Q: What are the target and the starting design?

A: The target is the plasmid maintenance system killer protein from the Terrabacteria group, possibly just one domain of it: MRFKDRDIEAFWLDSSRFIPRRVPPELRRSLFRKLQMLDAAEASGSLNDLRVPPSNRLERLSGDRAGCYSIRVNRQWRLCFLWTKHGIEGVELVDYH

The starting binder is a nanobody, numbered sequentially rather than by an antibody scheme: QVQLQESGGGLVQAGGSLRLSCAASGRTDGTVYMGWFRQAPGTEREFVAAIRVALGFTYYADSVKGRFTISIDKAKNTVYLQMNSLKPEDTAVYYCAAARREGSSGGYRYWGQGTQVTVSS

Modelled complex:
Amino acid sequence: MRFKDRDIEAFWLDSSRFIPRRVPPELRRSLFRKLQMLDAAEASGSLNDLRVPPSNRLERLSGDRAGCYSIRVNRQWRLCFLWTKHGIEGVELVDYH
Amino acid sequence: QVQLQESGGGLVQAGGSLRLSCAASGRTDGTVYMGWFRQAPGTEREFVAAIRVALGFTYYADSVKGRFTISIDKAKNTVYLQMNSLKPEDTAVYYCAAARREGSSGGYRYWGQGTQVTVSS
């Protein structure tokens, strides 16, 4: 998968050394697990795999992010991404308050 | 269990090239990522490059983009790092690493013993 956020890409590629400063330490494991779910869905070619667990709350976005999807990391943070014929693109960690 | 063996390190002048190899053996089915890390004396191990094995996506640290190329020969279970335009700051021990699909476990679980790369000015 390809990333919009360089800090999230670095975390994905080297989670033992790099932790995004904007991510609270208690969310590190959850964030990594959600990235693993995106990676697995890309490999299987099935966006609907992301409906499990239901807490992902997979949704298609509108407005400025029309055409993107999101899954929740927690009540505040989401991973947003494009589902394309070339795989998952534009992976971004977004603060939704 | 996955075993990783690096080769191809050595001494080279600045501006030169080297190609590192990493042969994987053992239970290589289910390996998702393979990559390269490096460590210079007195520093922490840092990410260099990775490849998503099945999909062929490649990833590079900013410090090596445009100079280093990661590739894989799936038939040989071997990953290569082509290092061009080498600089003295590329001097380090280079480690091959692998991540398997293991549920909620993160990071690279399998590591080679390393190969020394020395770039002289």

Every structure and outcome here is a computed prediction, untested by experiment.

Q: How does the nanobody sit?

A: Its CDR1 Tyr33 lies against target Trp12 and Asp39, both in helices, and hydrogen-bonds to each. In CDR2, Arg52 forms a salt bridge with target Asp39, Leu55 and Phe57 rest on target Glu42, and Tyr59 touches target Leu13 while hydrogen-bonding to the target's Met1 backbone. Framework Phe37 and Phe47 meet target Asp14 and Leu13, while Glu44 and Asp62 pair with target Arg17 and Arg6.

Q: Does Tyr33→His + Gly107→Ser enhance binding?

A: No, it reduces predicted binding, and no reliable pose emerges. Histidine is shorter than tyrosine and may not span target Trp12 and Asp39. Serine adds a side chain where CDR3 only grazed target Ser15 and Phe32. Either could be responsible.

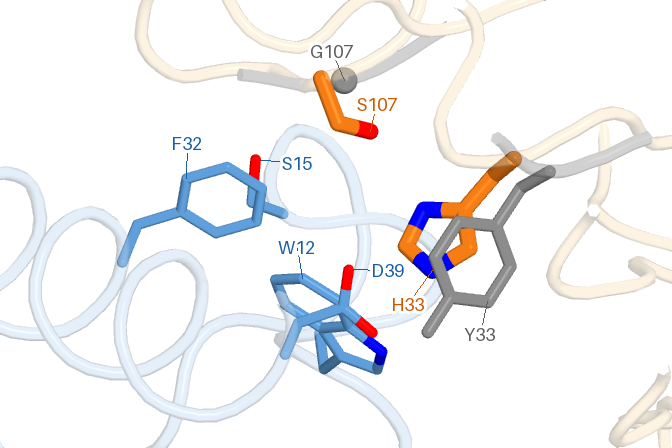
Tyr33→His + Gly107→Ser near target Trp12, Ser15, Phe32 and Asp39, with old side chains gray, new ones orange and target residues blue. These views use one predicted model apiece and draw its polar contacts as dashes; a bond that most other predictions lack is treated as absent in the text.

Q: Is Phe57→His + Ala99→Arg worth pursuing?

A: Yes, it is predicted to bind far better and becomes the best design so far. His57 trades phenylalanine's contact with target Glu42 for a hydrogen bond to the target's Met1 backbone. In CDR3, Ala99 had no lasting contact, whereas the long Arg99 hydrogen-bonds to the backbone of target Trp12 and lies against target Phe32. Both plausibly help.

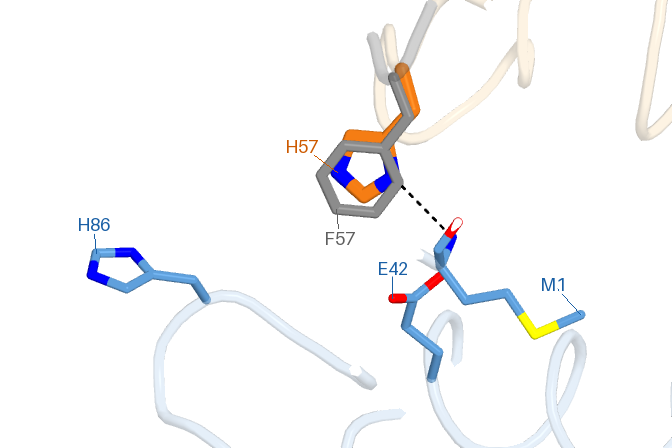
Phe57→His with target Met1, Glu42 and His86.

Q: Does Arg52→Asn + Leu55→Phe + Ser105→Phe bind more strongly than the best design so far?

A: No, modelled binding weakens. Asn52 replaces the salt bridge to target Asp39 with a neutral hydrogen bond, and Phe55 meets target Glu42 and Ala43 as leucine did. In CDR3, Phe105 turns a glancing touch into packing against target Phe11, Arg28, Arg29 and Phe32, yet the combination still loses ground.

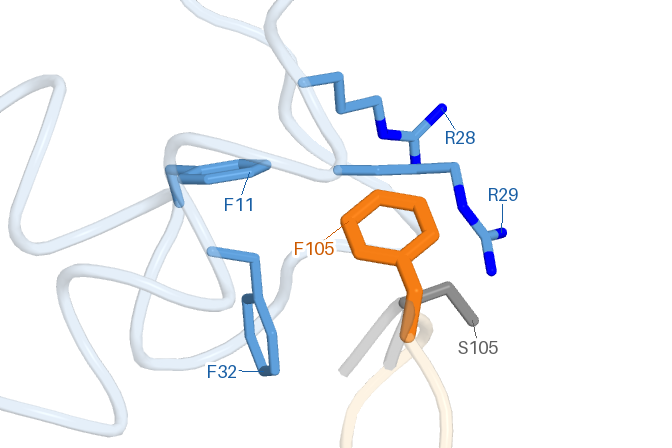
Ser105→Phe with target Phe11, Arg28, Arg29 and Phe32.

Q: Does Tyr33→Gln + Tyr59→Leu + Arg99→Met + Gly103→Asp improve binding?

A: No, predicted binding drops sharply, with no dependable pose. Both tyrosines lose their rings and hydroxyls, and methionine cannot donate arginine's hydrogen bond to target Trp12. Gly103, whose backbone bonded to target Gln36, gains a charge. The blame cannot be apportioned.

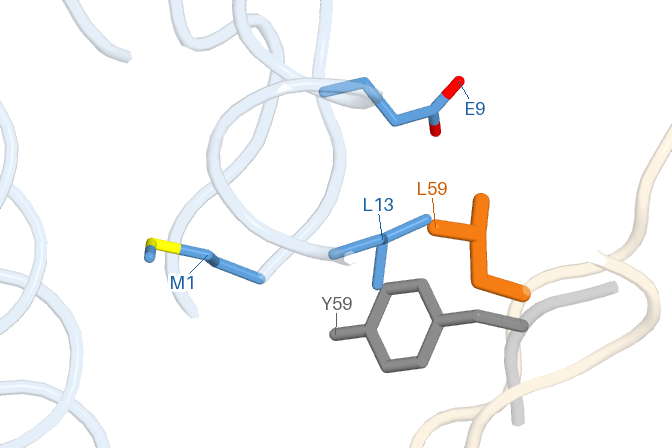
Tyr59→Leu with target Met1, Glu9 and Leu13.

Q: Is Ser104→Asp + Ser105→Tyr + Tyr108→Ile a candidate to pursue?

A: No, it is expected to bind far worse. Tyr105 gains packing against target Phe11, Arg28, Arg29 and Phe32. Asp104 only brushes target Phe32 and Gln36, and Ile108 grazes target Leu13 as tyrosine did. These contacts don't explain the drop.

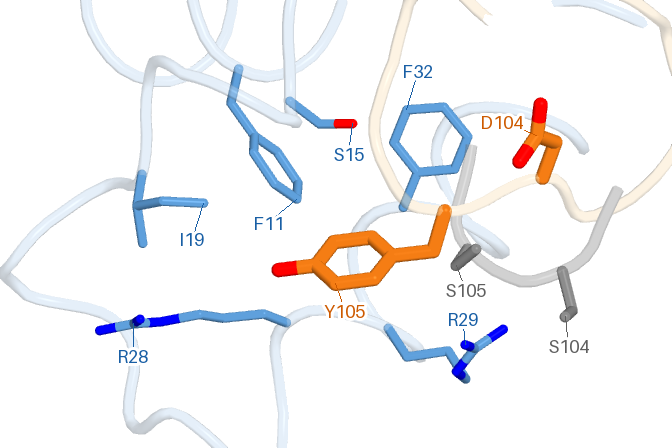
Ser105→Tyr + Ser104→Asp with target Phe11, Ser15, Ile19, Arg28, Arg29 and Phe32.

Q: Does Leu55→Phe + Tyr59→Asp + Arg99→Phe bring stronger binding?

A: No, computed binding is far weaker and the placement is uncertain. Asp59 would put a short, charged group where a ring covered target Leu13, possibly near the acidic target Glu9. Phe99 cannot supply the side-chain hydrogen bond to target Trp12. Either may matter more than enlarging Leu55 beside target Glu42.

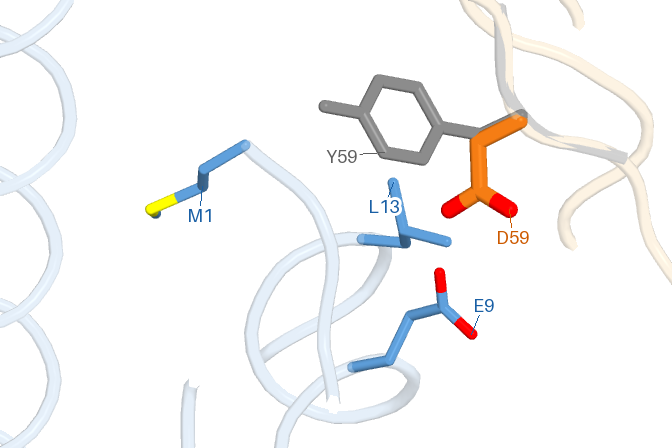
Tyr59→Asp laid onto the earlier design's pose, with target Met1, Glu9 and Leu13.

Q: Does Val32→Thr + Arg52→Asn + Ser105→Phe enhance binding?

A: Yes, it enhances predicted binding, and all three substitutions carry forward. Thr32 in CDR1 lightly touches target Asp39, where valine made no steady contact. Asn52 hydrogen-bonds to that aspartate, and Phe105 rests on target Arg29. The last two also appeared in a losing candidate, so the salt bridge seems dispensable, and the difference lies in adding Thr32, keeping Leu55, or both.

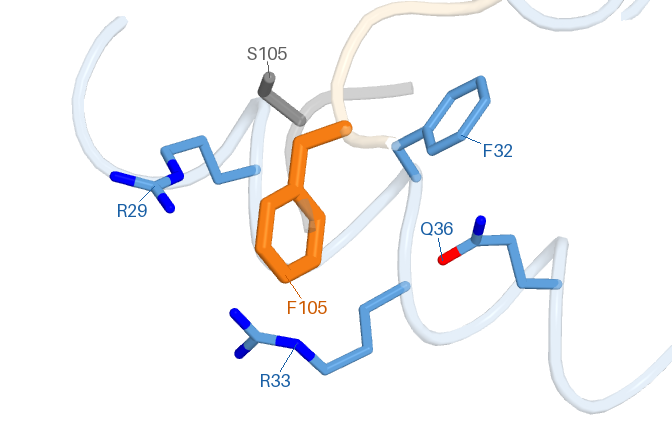
Ser105→Phe with target Arg29, Phe32, Arg33 and Gln36.

Q: Is Ala50→Lys + Arg101→Asn + Gly107→Asp worth taking further?

A: No, it binds far worse in the prediction. Lys50 in CDR2 reaches target Trp12 and bonds to its backbone, while Asn101 skims target Gln36 and Asp107 skims target Ser15 and Ser16. But the pose shifts: binder Tyr33 loses its hydrogen bond to target Trp12 and its packing on target Asp39, and Leu55 moves from target Glu42 to Ala40. Lysine may crowd a space that suited alanine.

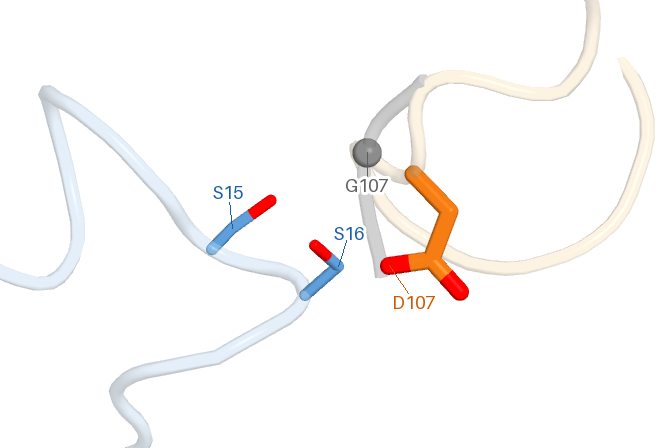
Gly107→Asp with target Ser15 and Ser16, the earlier binder overlaid on this candidate's pose.

Q: Does Asn52→Pro + Tyr59→Pro + Arg99→Lys + Ser104→Thr outdo the best design so far?

A: No, predicted binding weakens greatly, and no credible pose is found. The prolines remove the groups that bonded to target Asp39 and Met1 and may distort CDR2. Lysine keeps arginine's charge but lacks its flat, hydrogen-bonding head beside target Trp12 and Phe32. Ser104 had no steady contact to lose.

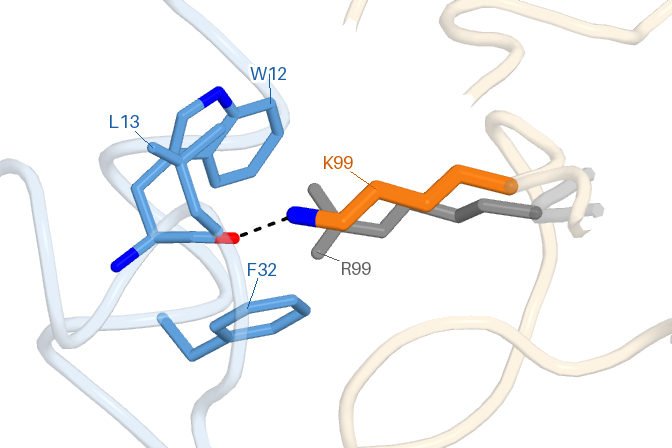
Arg99→Lys with target Trp12, Leu13 and Phe32.

Q: Does Tyr33→Phe + Leu55→Phe + Glu102→Ser + Gly106→Asp enhance binding?

A: No, predicted binding is essentially unaltered, so none is kept. Lacking a hydroxyl, Phe33 gives up the hydrogen bonds to target Trp12 and Asp39 and settles on target Leu13. Phe55 extends from target Glu42 to His86 and Gly87. Asp106 meets target Phe32, replacing glycine's backbone bond to target Ser15, and position 102 stays clear. Binder Thr32 now bonds to target Asp39 and Asn52 to target Glu42, while His57 releases target Met1. Gains and losses seem to cancel.

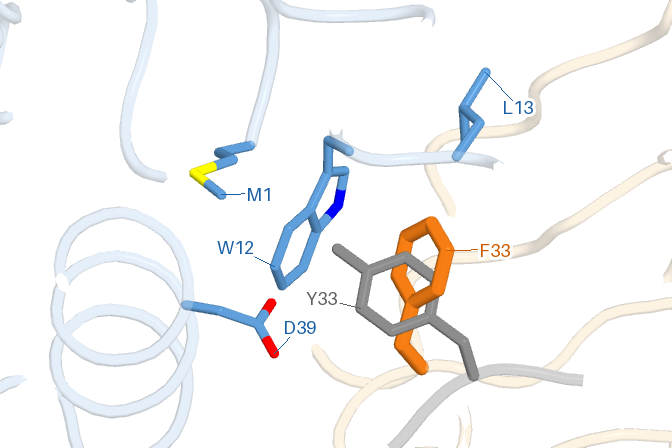
Tyr33→Phe with target Met1, Trp12, Leu13 and Asp39.

Q: Is Tyr33→Phe + Leu55→Phe + Gly107→Phe worth pursuing?

A: No, it is modelled to bind far worse. Phe33 still lies on target Trp12 but loses tyrosine's hydrogen bonds and its contact with target Asp39. Phe55 slips from target Glu42 to Ala43, and Phe107 lands on target Ser16. The added rings apparently offer little compensation in these spots.

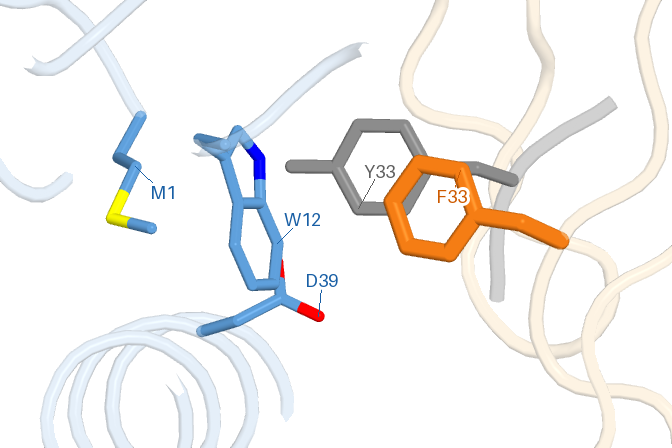
Tyr33→Phe with target Met1, Trp12 and Asp39.

Q: Does Leu55→Phe + Glu102→Ser + Gly107→Phe strengthen binding?

A: No, it is predicted to weaken considerably. Phe55 sits on target Glu42 as leucine did, Ser102 stays away from the target, and Phe107 loses even glycine's faint touch on target Ser15 and Phe32. The extra bulk gains nothing, though that hardly explains so large a fall.

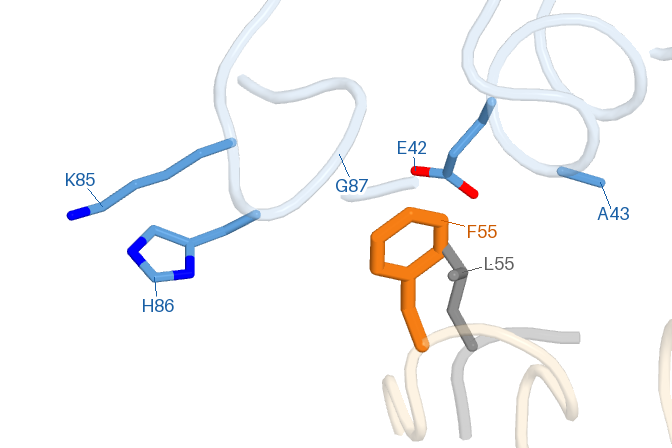
Leu55→Phe with target Glu42, Ala43, Lys85, His86 and Gly87.

Q: Does Tyr33→Phe + Leu55→Phe alone enhance binding?

A: No, it greatly reduces computed binding. Phe33 keeps only the packing on target Trp12, and Phe55 meets target Glu42 and Ala43. The missing hydroxyl is a likely cost. Since this pair broke even alongside Glu102→Ser + Gly106→Asp, other changes can evidently offset it.

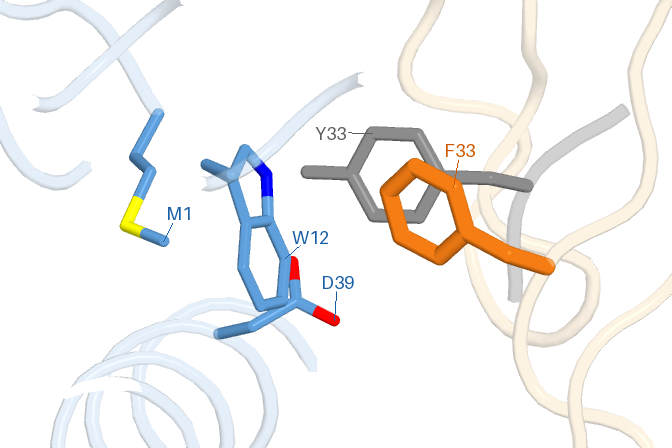
Tyr33→Phe beside target Met1, Trp12 and Asp39.

Q: Is Thr31→Ile + Leu55→Phe + Gly107→Phe + Tyr108→Glu worth pursuing?

A: Yes, it is expected to bind better and becomes the best design so far. Phe55 spreads from target Glu42 onto the loop residues His86 and Gly87, and Phe107 now packs against the aromatic target Trp12 and Phe32. Neither Ile31 nor Glu108 holds a contact, and Tyr108's bond to the target's Leu13 backbone is gone. Binder Asn52 switches from target Asp39 to Glu42, and Glu46 takes over from Glu44 at target Arg17. Both phenylalanines fared badly with Glu102→Ser, so Ile31 or Glu108 may indirectly help seat them.

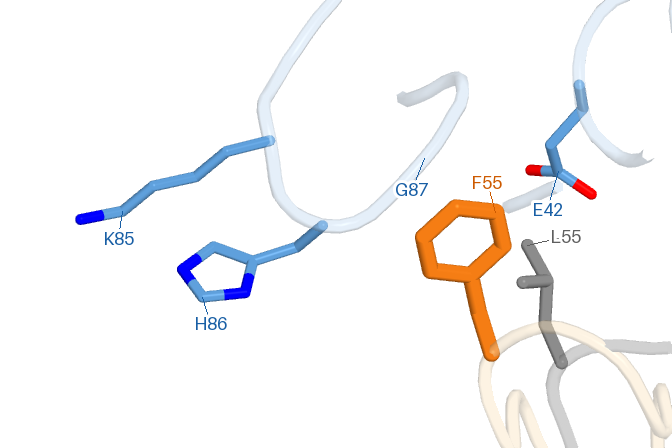
Leu55→Phe with target Glu42, Lys85, His86 and Gly87.

Q: Does Tyr33→Val + Phe55→Ser + Tyr59→Gln bind more strongly than the best design so far?

A: No, predicted binding is far weaker, without a trustworthy pose. Valine cannot hydrogen-bond to target Trp12 and Asp39, serine is too small to cover the target's His86 loop, and glutamine lacks the ring that lay across target Phe3, Glu9 and Leu13. Losing so much aromatic surface at once is probably the problem.

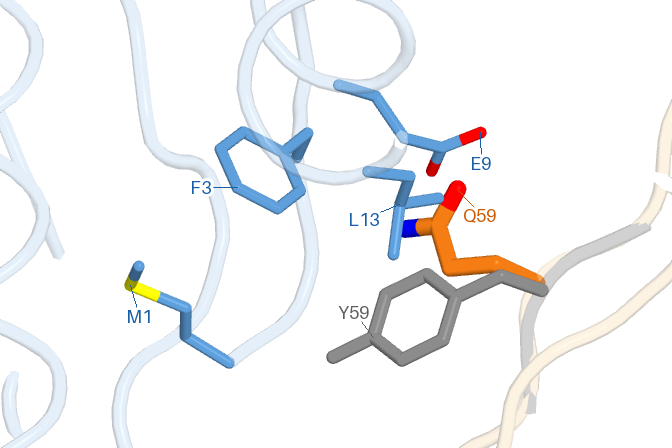
Tyr59→Gln laid onto the earlier design's pose, with target Met1, Phe3, Glu9 and Leu13.

Q: Does Phe55→Leu + Arg99→Leu + Phe105→Ser enhance binding?

A: No, modelled binding falls steeply and no convincing pose remains. Two substitutions restore starting residues, removing the rings that met the target's His86 loop and its helical Arg33, Gln36 and Met37. Leu99 forfeits the hydrogen bond to target Trp12. Every replacement of Arg99 has coincided with an uncertain pose, though never as the only change.

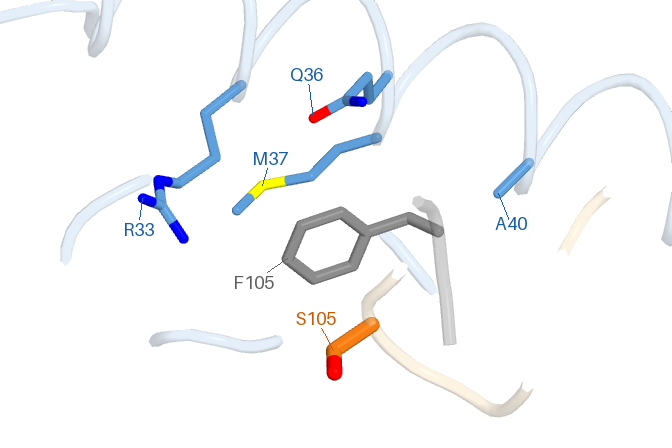
Phe105→Ser laid onto the earlier design's pose, with target Arg33, Gln36, Met37 and Ala40.

Q: Is Asn52→Gly + Ala54→Leu + Tyr59→Ser worth pursuing?

A: No, it is predicted to bind worse. Gly52 drops the hydrogen bond to target Glu42, and Leu54 merely brushes target Glu42 and Ala43. Ser59 bonds to target Glu9 but abandons tyrosine's packing and its bond to target Met1. Binder Tyr33 leaves target Asp39 for the Met1 backbone, and His57 gains a bond to the target's Arg2 backbone. These new bonds apparently don't repay the losses.

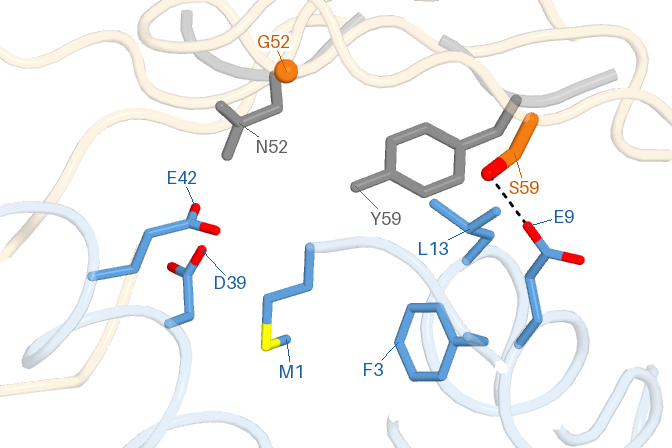
Tyr59→Ser + Asn52→Gly with target Met1, Phe3, Glu9, Leu13, Asp39 and Glu42.

Q: Which design comes out best overall?

A: The one carrying Thr31→Ile + Val32→Thr + Arg52→Asn + Leu55→Phe + Phe57→His + Ala99→Arg + Ser105→Phe + Gly107→Phe + Tyr108→Glu. It has a confidently modelled interface and is predicted to bind far better than the start.

Its sequence is: QVQLQESGGGLVQAGGSLRLSCAASGRTDGITYMGWFRQAPGTEREFVAAINVAFGHTYYADSVKGRFTISIDKAKNTVYLQMNSLKPEDTAVYYCAARRREGSFGFERYWGQGTQVTVSS

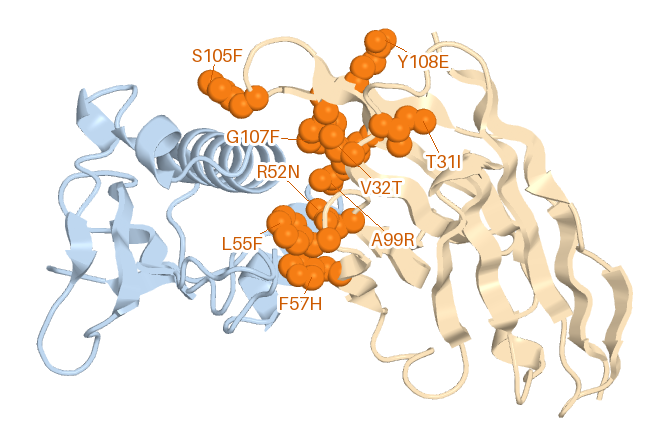
The final complex, with the target pale blue, the binder pale orange and side chains that differ from the start as orange spheres.

Q: What does this target want from a binder?

A: The predictions favor side chains that combine packing with hydrogen bonding: Tyr33 across target Trp12 and Asp39, Tyr59 over target Phe3 and Leu13 with its bond to Met1, and Arg99 reaching the target's Trp12 backbone. Polar Asn52 and His57 suit target Glu42 and the target's Met1 and His86 backbones. Framework Phe37 and Phe47 cover target Asp14 and Leu13, while acidic Glu46 and Asp62 meet target Arg17 and Arg6.

Additional rings are favored only in context. In the best design, Phe55 reaches the target's His86 loop, Phe105 lies along target Arg33, Gln36 and Met37, and Phe107 meets target Trp12 and Phe32.

The predictions argue against replacing Tyr33, Tyr59 or Arg99, against bulk that gains no contact, and probably against a long side chain at position 50. Since substitutions always came in groups, these preferences describe a combination more firmly than any single position.